# Design review: an antibody Fv against a LacI family regulator

The target was a LacI family transcriptional regulator from Spirochaetia.

Target sequence: MTATGGYQATKTLISRGKIPTAIFCSNDTVAMGVLKALDEAGIHVPNDLSLIGFDNIEATAFTKPALTTIDIPKRDLGRLAVKTLLDRIESKRTFPISVRLPFTLIRRESCKEVADE

Starting Fv, numbered sequentially along each chain: VH: EVQLQESGPSLVKPSQTLSLTCSVTGDSIKSDAWSWIRKFPGNKLEYMGYIFYFGSAYYHPSLKSRISITRDTSKNQYYLQLNSVTTEDTATYYCASGGGEVWGAGTTVTVSS VL: DIVLTQSPATLSVTPGDSVSLSCRASQSISSELHWYQQKSHESPRLLIKYASQSESGIPSRFSGSGSGTDFTLSINSVETEDFGMYFCQQLYDPPVTFGGGTKLEIK

Predicted starting complex, target first:
């Protein structure tokens, strides 16, 4: 999944004439490709559609509009992944485990409230 | 059942503005996108542009300087304006749903002095 | 702009023949290609969408195949009502473009 992939997928949506009211991207890098294609087509975020990224990478604060995204605790996730792998190796664990970590919505400028009818 | 119907003049003089109306029944133009397409003598089709449900339009780059697509949601109609026409704008003009599922019958417009 | 080249320009056949119409794109368009039929004095009719998906109500003798740059519309056992123009359309990249058409005519 790349910025170029998001760019092209968005151009194809534009060609089809099937633009959703909101796009949730798999990550912020894809969302930047989406923003570029929308801007070239004169489609305005957030007024015409809302866009949400994922990961809260530093660049999302500096895009135009600044990108609403989801922050994940990257250090804690990486630390837990290493600990979980080592535990499986050292203890010879044979069953899977599941761990839940918090996500935080980082509100910026790329989303618009849904208007009442 | 969605139906589209073009209306407007069949003859326009060079340098004038071509204005066409598409009347839509069986669906609301507040959803999806709605397009204008023309077919030249010699069977060449050109996608002129479309208007999105949020009211903005996308235009073919070669037409961008002289085309306007607008809508009136209370009448469930959308419109084509093409400024500064020449004889090369002589074509059959179609309105169509954005996915190409439904087309109007088409209206032939001749640009001639 | 993505150029679609249709061949042959004219195809003369007898009812009952099976035929294939070609559409070649100037770059890969994945499967973002539609096929239309236009009979004399009629509006275009969508036959096949996304290279291979038949539109509702289209006779099963029409089928589409291909991806990338080379696409084919096949008509198995042409009927008299099938004569007319056939156009391909790409929806991969704006602006949306059409092929130059193939005329299917009676021999």
């Amino acid at each position: 999944m790349t910025a170029t992939g998001g760019y092209q997928a968005t151009k194809t949506l534009i060609s089809r004439g099937k633009i959703p009211t909101a796009i949730f991207c798999s990550n912020d890098t894809v969302a930047m490709g989406v923003l570029k294609a929308l801007d070239e087509a004169g489609i305005h975020v957030p007024n015409d559609l809302s866009l949400i990224g994922f990961d809260n990478i530093e660049a999302t604060a500096f895009t135009k509009p600044a990108l609403t995204t989801i922050d994940i605790p990257k250090r804690d996730l990486g630390r837990l992944a290493v600990k979980t792998l080592l535990d499986r190796i050292e203890s010879k664990r044979t069953f899977p485990i599941s761990v839940r970590l918090p996500f935080t919505l980082i509100r910026r400028e790329s989303c618009k409230e849904v208007a009442d009818e | 059942e969605v139906q589209l119907q073009e209306s407007g003049p069949s003859l326009v003089k060079p340098s004038q503005t071509l204005s066409l109306t598409c009347s839509v029944t069986g669906d609301s133009i507040k959803s999806d996108a709605w397009s204008w397409i023309r077919k030249f003598p010699g069977n060449k089709l050109e996608y002129m542009g479309y208007i999105f449900y949020f009211g903005s339009a996308y235009y073919h780059p070669s037409l961008k300087s002289r085309i306007s697509i607008t809508r009136d949601t209370s009448k469930n109609q959308y419109y084509l304006q093409l400024n500064s026409v020449t004889t090369e704008d002589t074509a059959t003009y179609y309105c169509a749903s954005g996915g190409g599922e439904v087309w109007g019958a088409g209206t032939t417009v001749t640009v001639s002095s | 702009d993505i150029v679609l080249t249709q061949s042959p320009a004219t195809l003369s056949v007898t009812p009952g023949d099976s035929v294939s119409l070609s559409c070649r794109a100037s770059q890969s368009i994945s499967s973002e290609l539609h096929w239309y039929q236009q009979k004399s004095h009629e509006s275009p009719r969508l036959l096949i969408k996304y290279a291979s998906q038949s539109e509702s109500g289209i006779p099963s003798r029409f089928s589409g195949s291909g991806s990338g740059t080379d696409f084919t519309l096949s008509i198995n056992s042409v009927e008299t009502e099938d004569f007319g123009m056939y156009f391909c359309q790409q929806l991969y990249d704006p602006p949306v473009t059409f092929g130059g058409g193939t005329k299917l005519e009676i021999k």

All structures and binding outcomes here were predicted by computer rather than measured.

## Round 1: heavy-chain Y53T + light-chain V96Y

Heavy-chain Y53 hydrogen-bonded to the backbone of target I19, P20 and T21, and light-chain V96 rested against target S15. Replacing both was predicted to be very harmful, so the starting design remained the template. The variant could not be placed reliably; tyrosine may have been too bulky beside S15.

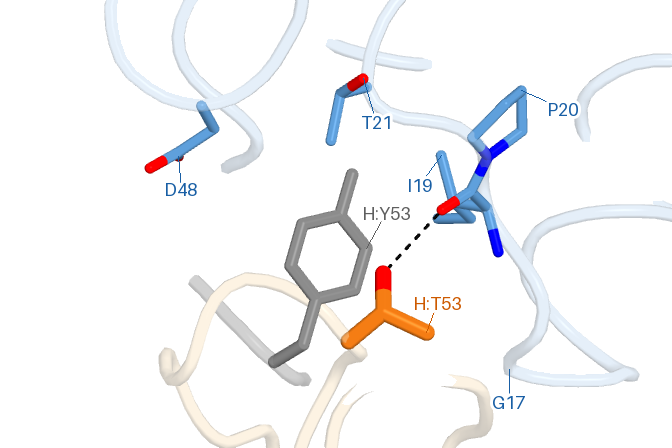
Heavy-chain Y53T near target I19, P20 and T21, with the old side chain gray, the new one orange and the target blue. These views use one predicted model apiece and draw its polar contacts as dashes; only those that persist from model to model count as bonds in the text.

## Round 2: heavy-chain Y53T + F54N

Y53T recurred alongside a substitution of F54, which lay against target I19, I43 and D48. The pair was predicted to be harmless but no better, and was not kept. T53 only grazed I19, while N54 bonded to the D48 backbone. New target contacts from heavy-chain Y50 and S56 may have offset the lost rings.

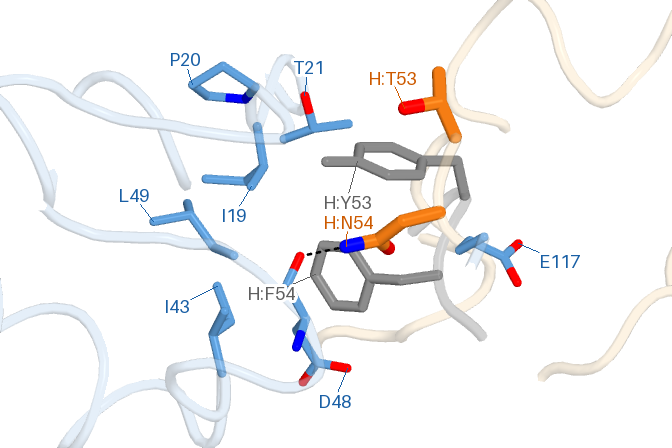
Heavy-chain Y53T + F54N near target I19, T21, I43 and D48.

## Round 3: heavy-chain E101D + light-chain L91A

Heavy-chain E101 brushed target K18, and light-chain L91 sat against target S15 and R16. Shortening both was predicted to be harmful. D101 had no stable partner and A91 reached only S15, suggesting that lost packing against R16 contributed.

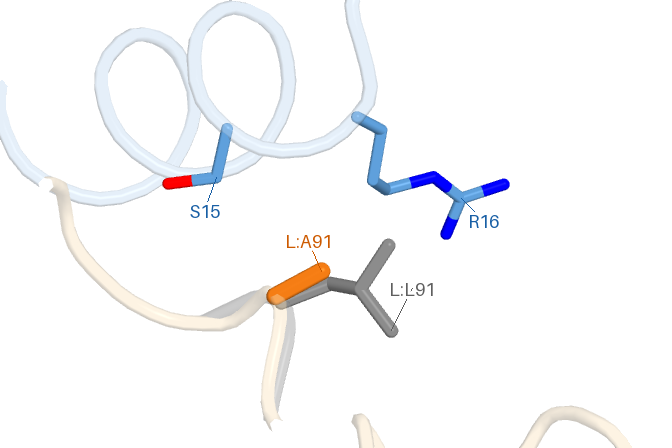
Light-chain L91A beside target S15 and R16.

## Round 4: heavy-chain F52L + F54Y + E101Q + light-chain L91R

Both heavy-chain phenylalanines covered target I19 and I43, E101 skimmed target K18, and light-chain L91 met target S15 and R16. The prediction marked this set as very harmful. No dependable complex emerged. An arginine facing R16 could have been repelled, but the substitutions could not be judged separately.

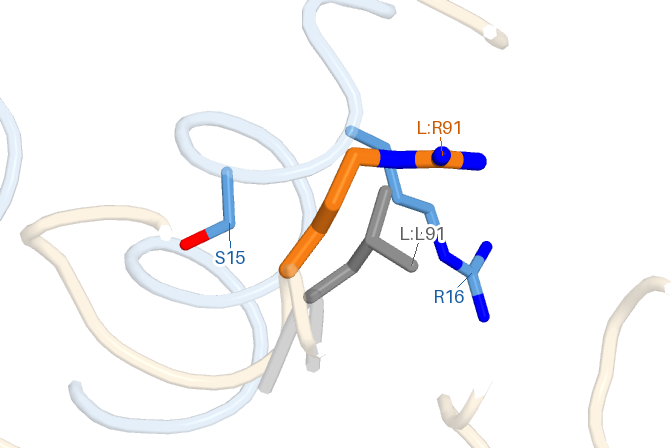
Light-chain L91R, overlaid on the template's pose, beside target S15 and R16.

## Round 5: heavy-chain G99R + light-chain P94A

Heavy-chain G99 scarcely reached target R16, whereas light-chain P94 nestled against target K11 and I14. These substitutions were predicted to be severely harmful. The binding geometry was uncertain, leaving the added positive charge and the loss of proline's rigidity as possible causes.

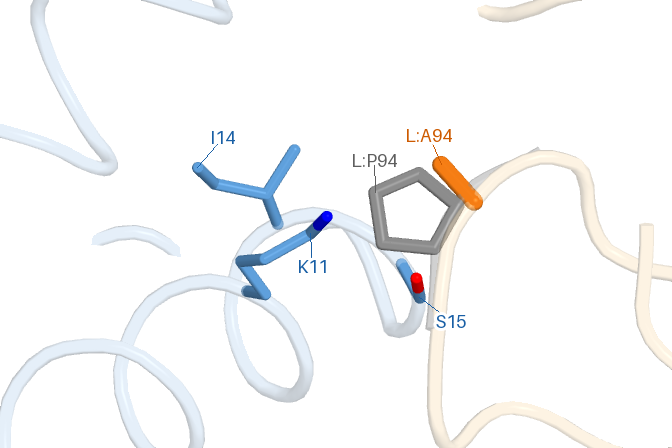
Light-chain P94A near target K11, I14 and S15.

## Round 6: heavy-chain Y53H + light-chain S30G

Heavy-chain Y53 bonded to the target backbone from I19 to T21; light-chain S30 had no lasting contact. Predicted to be helpful, the pair entered the template. H53 kept the I19 bond and T21 packing, G30 stayed clear of the target, and heavy-chain Y50 gained contact with target G17. A smaller polar ring may have fitted this loop better, although glycine could have acted indirectly.

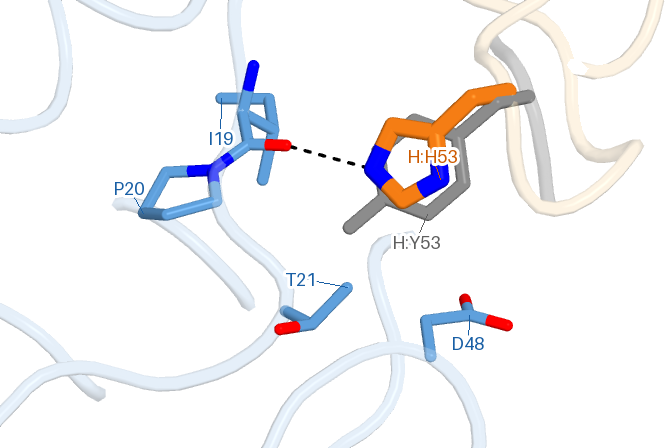
Heavy-chain Y53H beside target I19, P20 and T21.

## Round 7: heavy-chain Y58F + light-chain L91N

Heavy-chain Y58 touched target I14 and A41, and light-chain L91 touched target S15 and R16. The computed effect was very harmful. Both replacements kept those partners, but light-chain Y50 lost target R16 and light-chain D93 lost its backbone bond to target S15. Polar asparagine may have unsettled its neighbours.

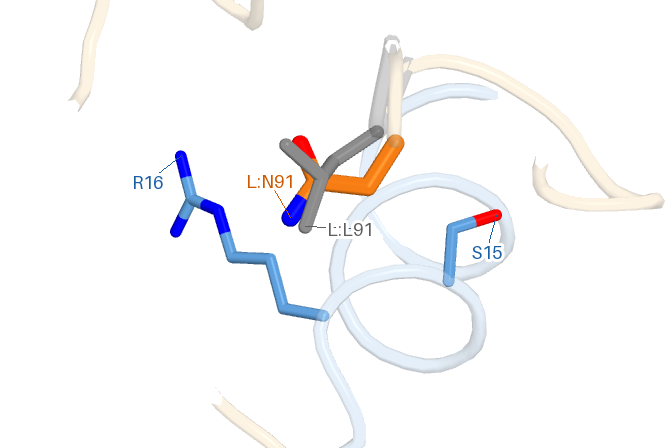
Light-chain L91N beside target S15 and R16.

## Round 8: heavy-chain F52P + light-chain L91D

Heavy-chain F52 covered target G17, I19 and I43, while light-chain L91 adjoined target S15 and R16. Exchanging them was predicted to be highly harmful. P52 made no steady contact, and light-chain D93 lost its bonds to target Q8 and S15. New salt bridges, from light-chain D91 to target R16 and heavy-chain E101 to target K18, apparently could not compensate.

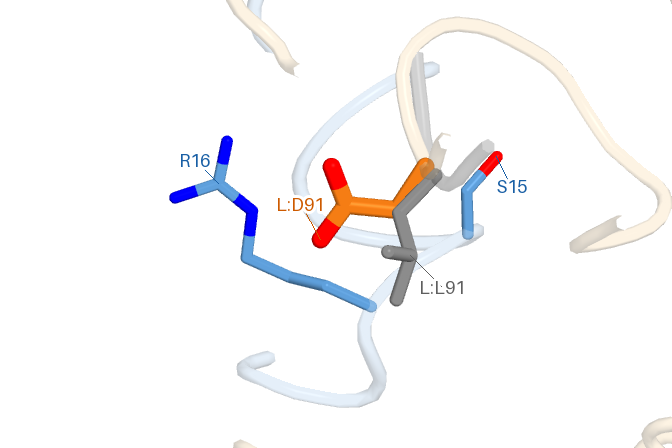
Light-chain L91D beside target S15 and R16.

## Round 9: heavy-chain Y50N + G99L

Y50 bonded to the backbone of target I14 and touched target G17; G99 grazed target K18. The predicted effect was neutral, and the template stood. N50 lost its hold on the target while L99 settled against target S15 and R16, so loss and gain may have cancelled.

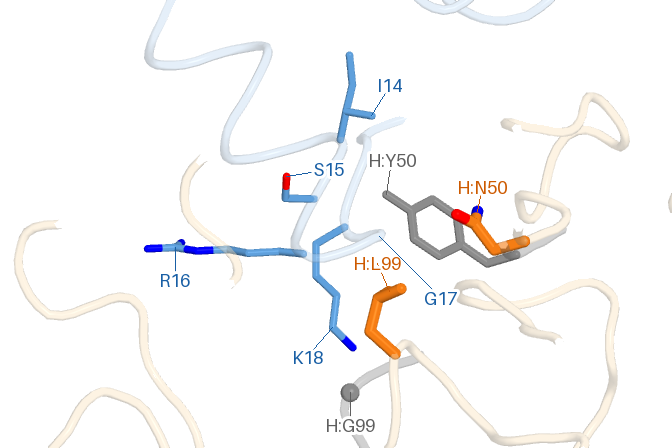
Heavy-chain Y50N + G99L along target I14 to K18.

## Round 10: heavy-chain K30H + F52V

K30 had no stable target partner, whereas F52 lay over target G17, I19 and I43. This pair was predicted to be very harmful. H30 remained unengaged, V52 hardly reached G17 and I19, and heavy-chain F54 lost I43. Although heavy-chain Y58 picked up both isoleucines, valine was probably too small for this hydrophobic patch.

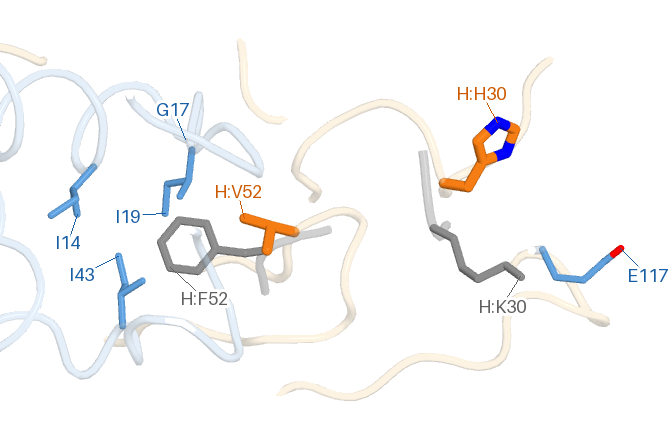
Heavy-chain K30H + F52V with target G17, I19 and I43.

## Round 11: heavy-chain S31N + H53Y + light-chain L91A + D93N

Heavy-chain S31 lacked steady contact, and H53 met target I19 and T21. Light-chain L91 touched target S15 and R16, and D93 engaged target Q8, K11 and S15. Together the substitutions were predicted to be very harmful. Y53 regained its backbone bonds, but A91 lost R16 and N93 lost the K11 salt bridge. Reduced light-chain packing was one plausible cause.

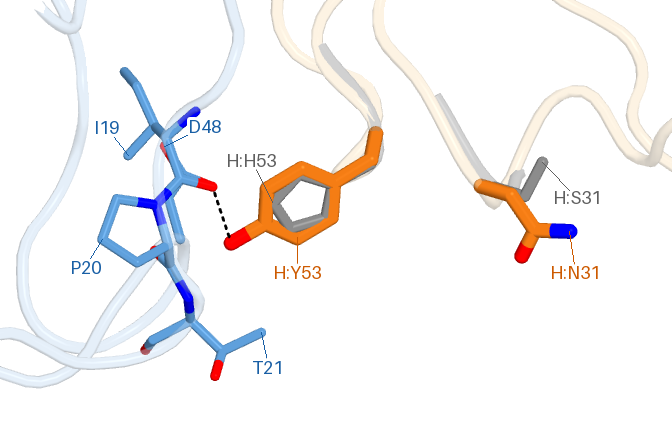
Heavy-chain S31N + H53Y with target I19, P20 and T21.

## Round 12: heavy-chain H53Y + light-chain E32D + L91I + V96P

Heavy-chain H53 met target I19 and T21. Light-chain E32 contacted target T12 and R16, L91 target S15 and R16, and V96 target S15. A strongly harmful effect was predicted. Y53 added backbone bonds, and D32 kept the R16 salt bridge but lost T12. I91 traded S15 packing for a backbone hydrogen bond, and P96 only skimmed S15. The fit around this target helix may have loosened.

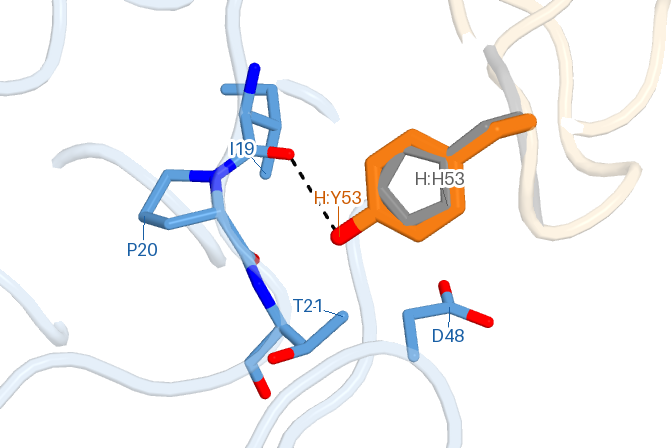
Heavy-chain H53Y beside target I19, P20 and T21.

## Round 13: heavy-chain F54K + light-chain L91D

Heavy-chain F54 leaned on target I19, I43 and D48, and light-chain L91 on target S15 and R16. Introducing these charges was predicted to be harmful. K54 turned to target E117, heavy-chain F52 lost I43, and D91 kept its packing without a salt bridge. Uncovering the isoleucines probably contributed.

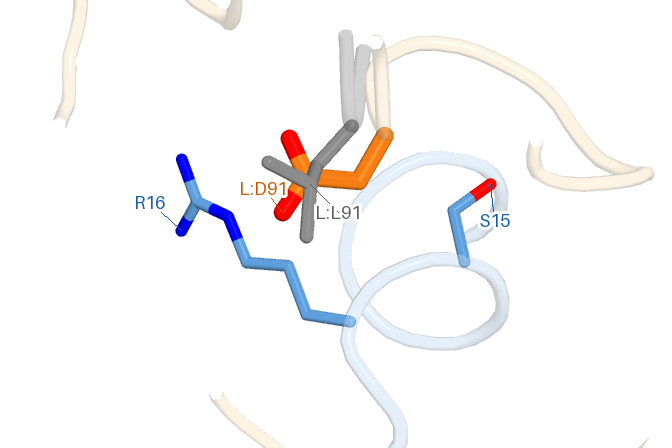
Light-chain L91D with target S15 and R16.

## Round 14: heavy-chain Y50Q + light-chain D93S

Heavy-chain Y50 contacted target I14 and G17. Light-chain D93 formed a salt bridge with target K11 and hydrogen bonds with target Q8 and S15. The substitutions were predicted to be helpful and were carried forward. Q50 preserved the I14 backbone bond that the shorter asparagine had missed. S93 hydrogen-bonded to K11, and light-chain Y92 gained a backbone-to-backbone bond with target T12. The light-chain loop may have seated better despite losing the salt bridge.

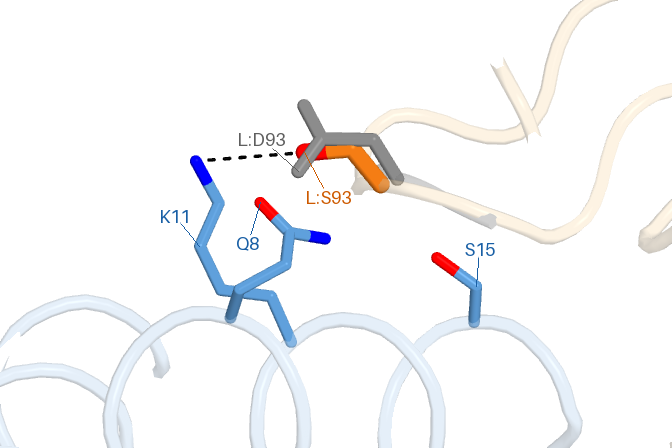
Light-chain D93S near target Q8, K11 and S15.

## Round 15: heavy-chain H53Y + light-chain L91A

Heavy-chain H53 still met target I19 and T21, and light-chain L91 target S15 and R16. Against the new template, the pair was predicted to be harmful. Y53 bonded to the backbone of target P20 and T21, and A91 kept both partners, but heavy-chain Q50 lost its bond to target I14. Either substitution might have shifted the fit.

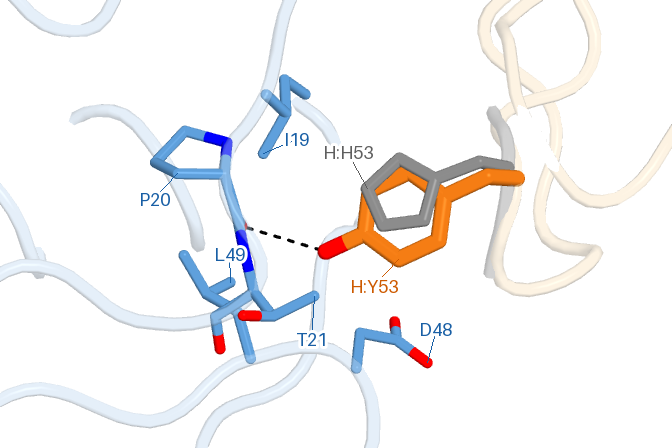
Heavy-chain H53Y near target I19, P20 and T21.

## Round 16: heavy-chain S56T + A57P + G99P + light-chain V96N

Heavy-chain S56 bonded to target D48, A57 grazed target A41, and G99 brushed target R16 and K18. Light-chain V96 rested on target S15. This combination was predicted to be helpful and was adopted. T56 kept the D48 bond and the prolines made only glancing contact. N96 retained its packing and added hydrogen bonds to the side chain and backbone of S15. That polar pairing was a plausible reason, though the prolines may also have stiffened their loops.

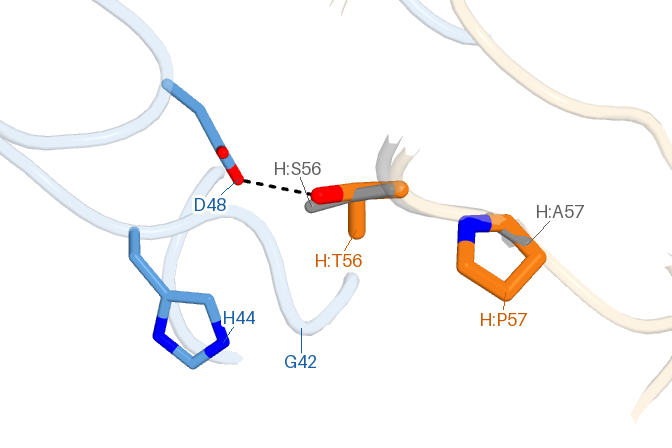
Heavy-chain S56T + A57P near target G42, H44 and D48.

## The final design and what the predictions favored

The best design carried heavy-chain Y50Q + Y53H + S56T + A57P + G99P and light-chain S30G + D93S + V96N. It was predicted to bind far better than the start, with a confidently modelled interface.

Final sequence: VH: EVQLQESGPSLVKPSQTLSLTCSVTGDSIKSDAWSWIRKFPGNKLEYMGQIFHFGTPYYHPSLKSRISITRDTSKNQYYLQLNSVTTEDTATYYCASGPGEVWGAGTTVTVSS VL: DIVLTQSPATLSVTPGDSVSLSCRASQSIGSELHWYQQKSHESPRLLIKYASQSESGIPSRFSGSGSGTDFTLSINSVETEDFGMYFCQQLYSPPNTFGGGTKLEIK

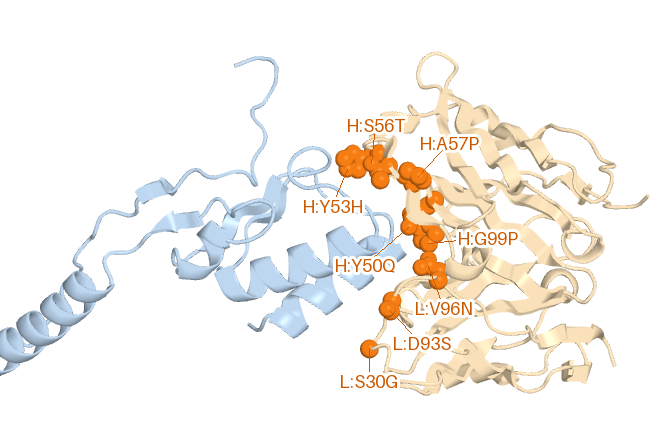
The final complex, with the target pale blue, the binder pale orange and the substituted side chains as orange spheres.

On the heavy chain, the predictions favored aromatic F52 and F54 over target I19 and I43, with position 54 apparently more forgiving. Around them, polar Q50 and H53 bonded to the target backbone at I14 and I19, and the T56 hydroxyl met target D48. Acidic heavy-chain D32 and E101 paired with target K18.

On the light chain, they favored acidic E32 and hydrophobic L91 against target R16, and small polar S93 and N96 facing target K11 and S15. The Y92 backbone and the P94 ring supported the same target helix.

The predictions argued against replacing heavy-chain F52 or light-chain L91: every variant that did so fared worse, although neither was changed alone. Tyrosine or proline at light-chain 96 and new arginines or lysines at the interface also appeared only in harmful combinations. Extra salt bridges did not appear to make up for lost hydrophobic packing.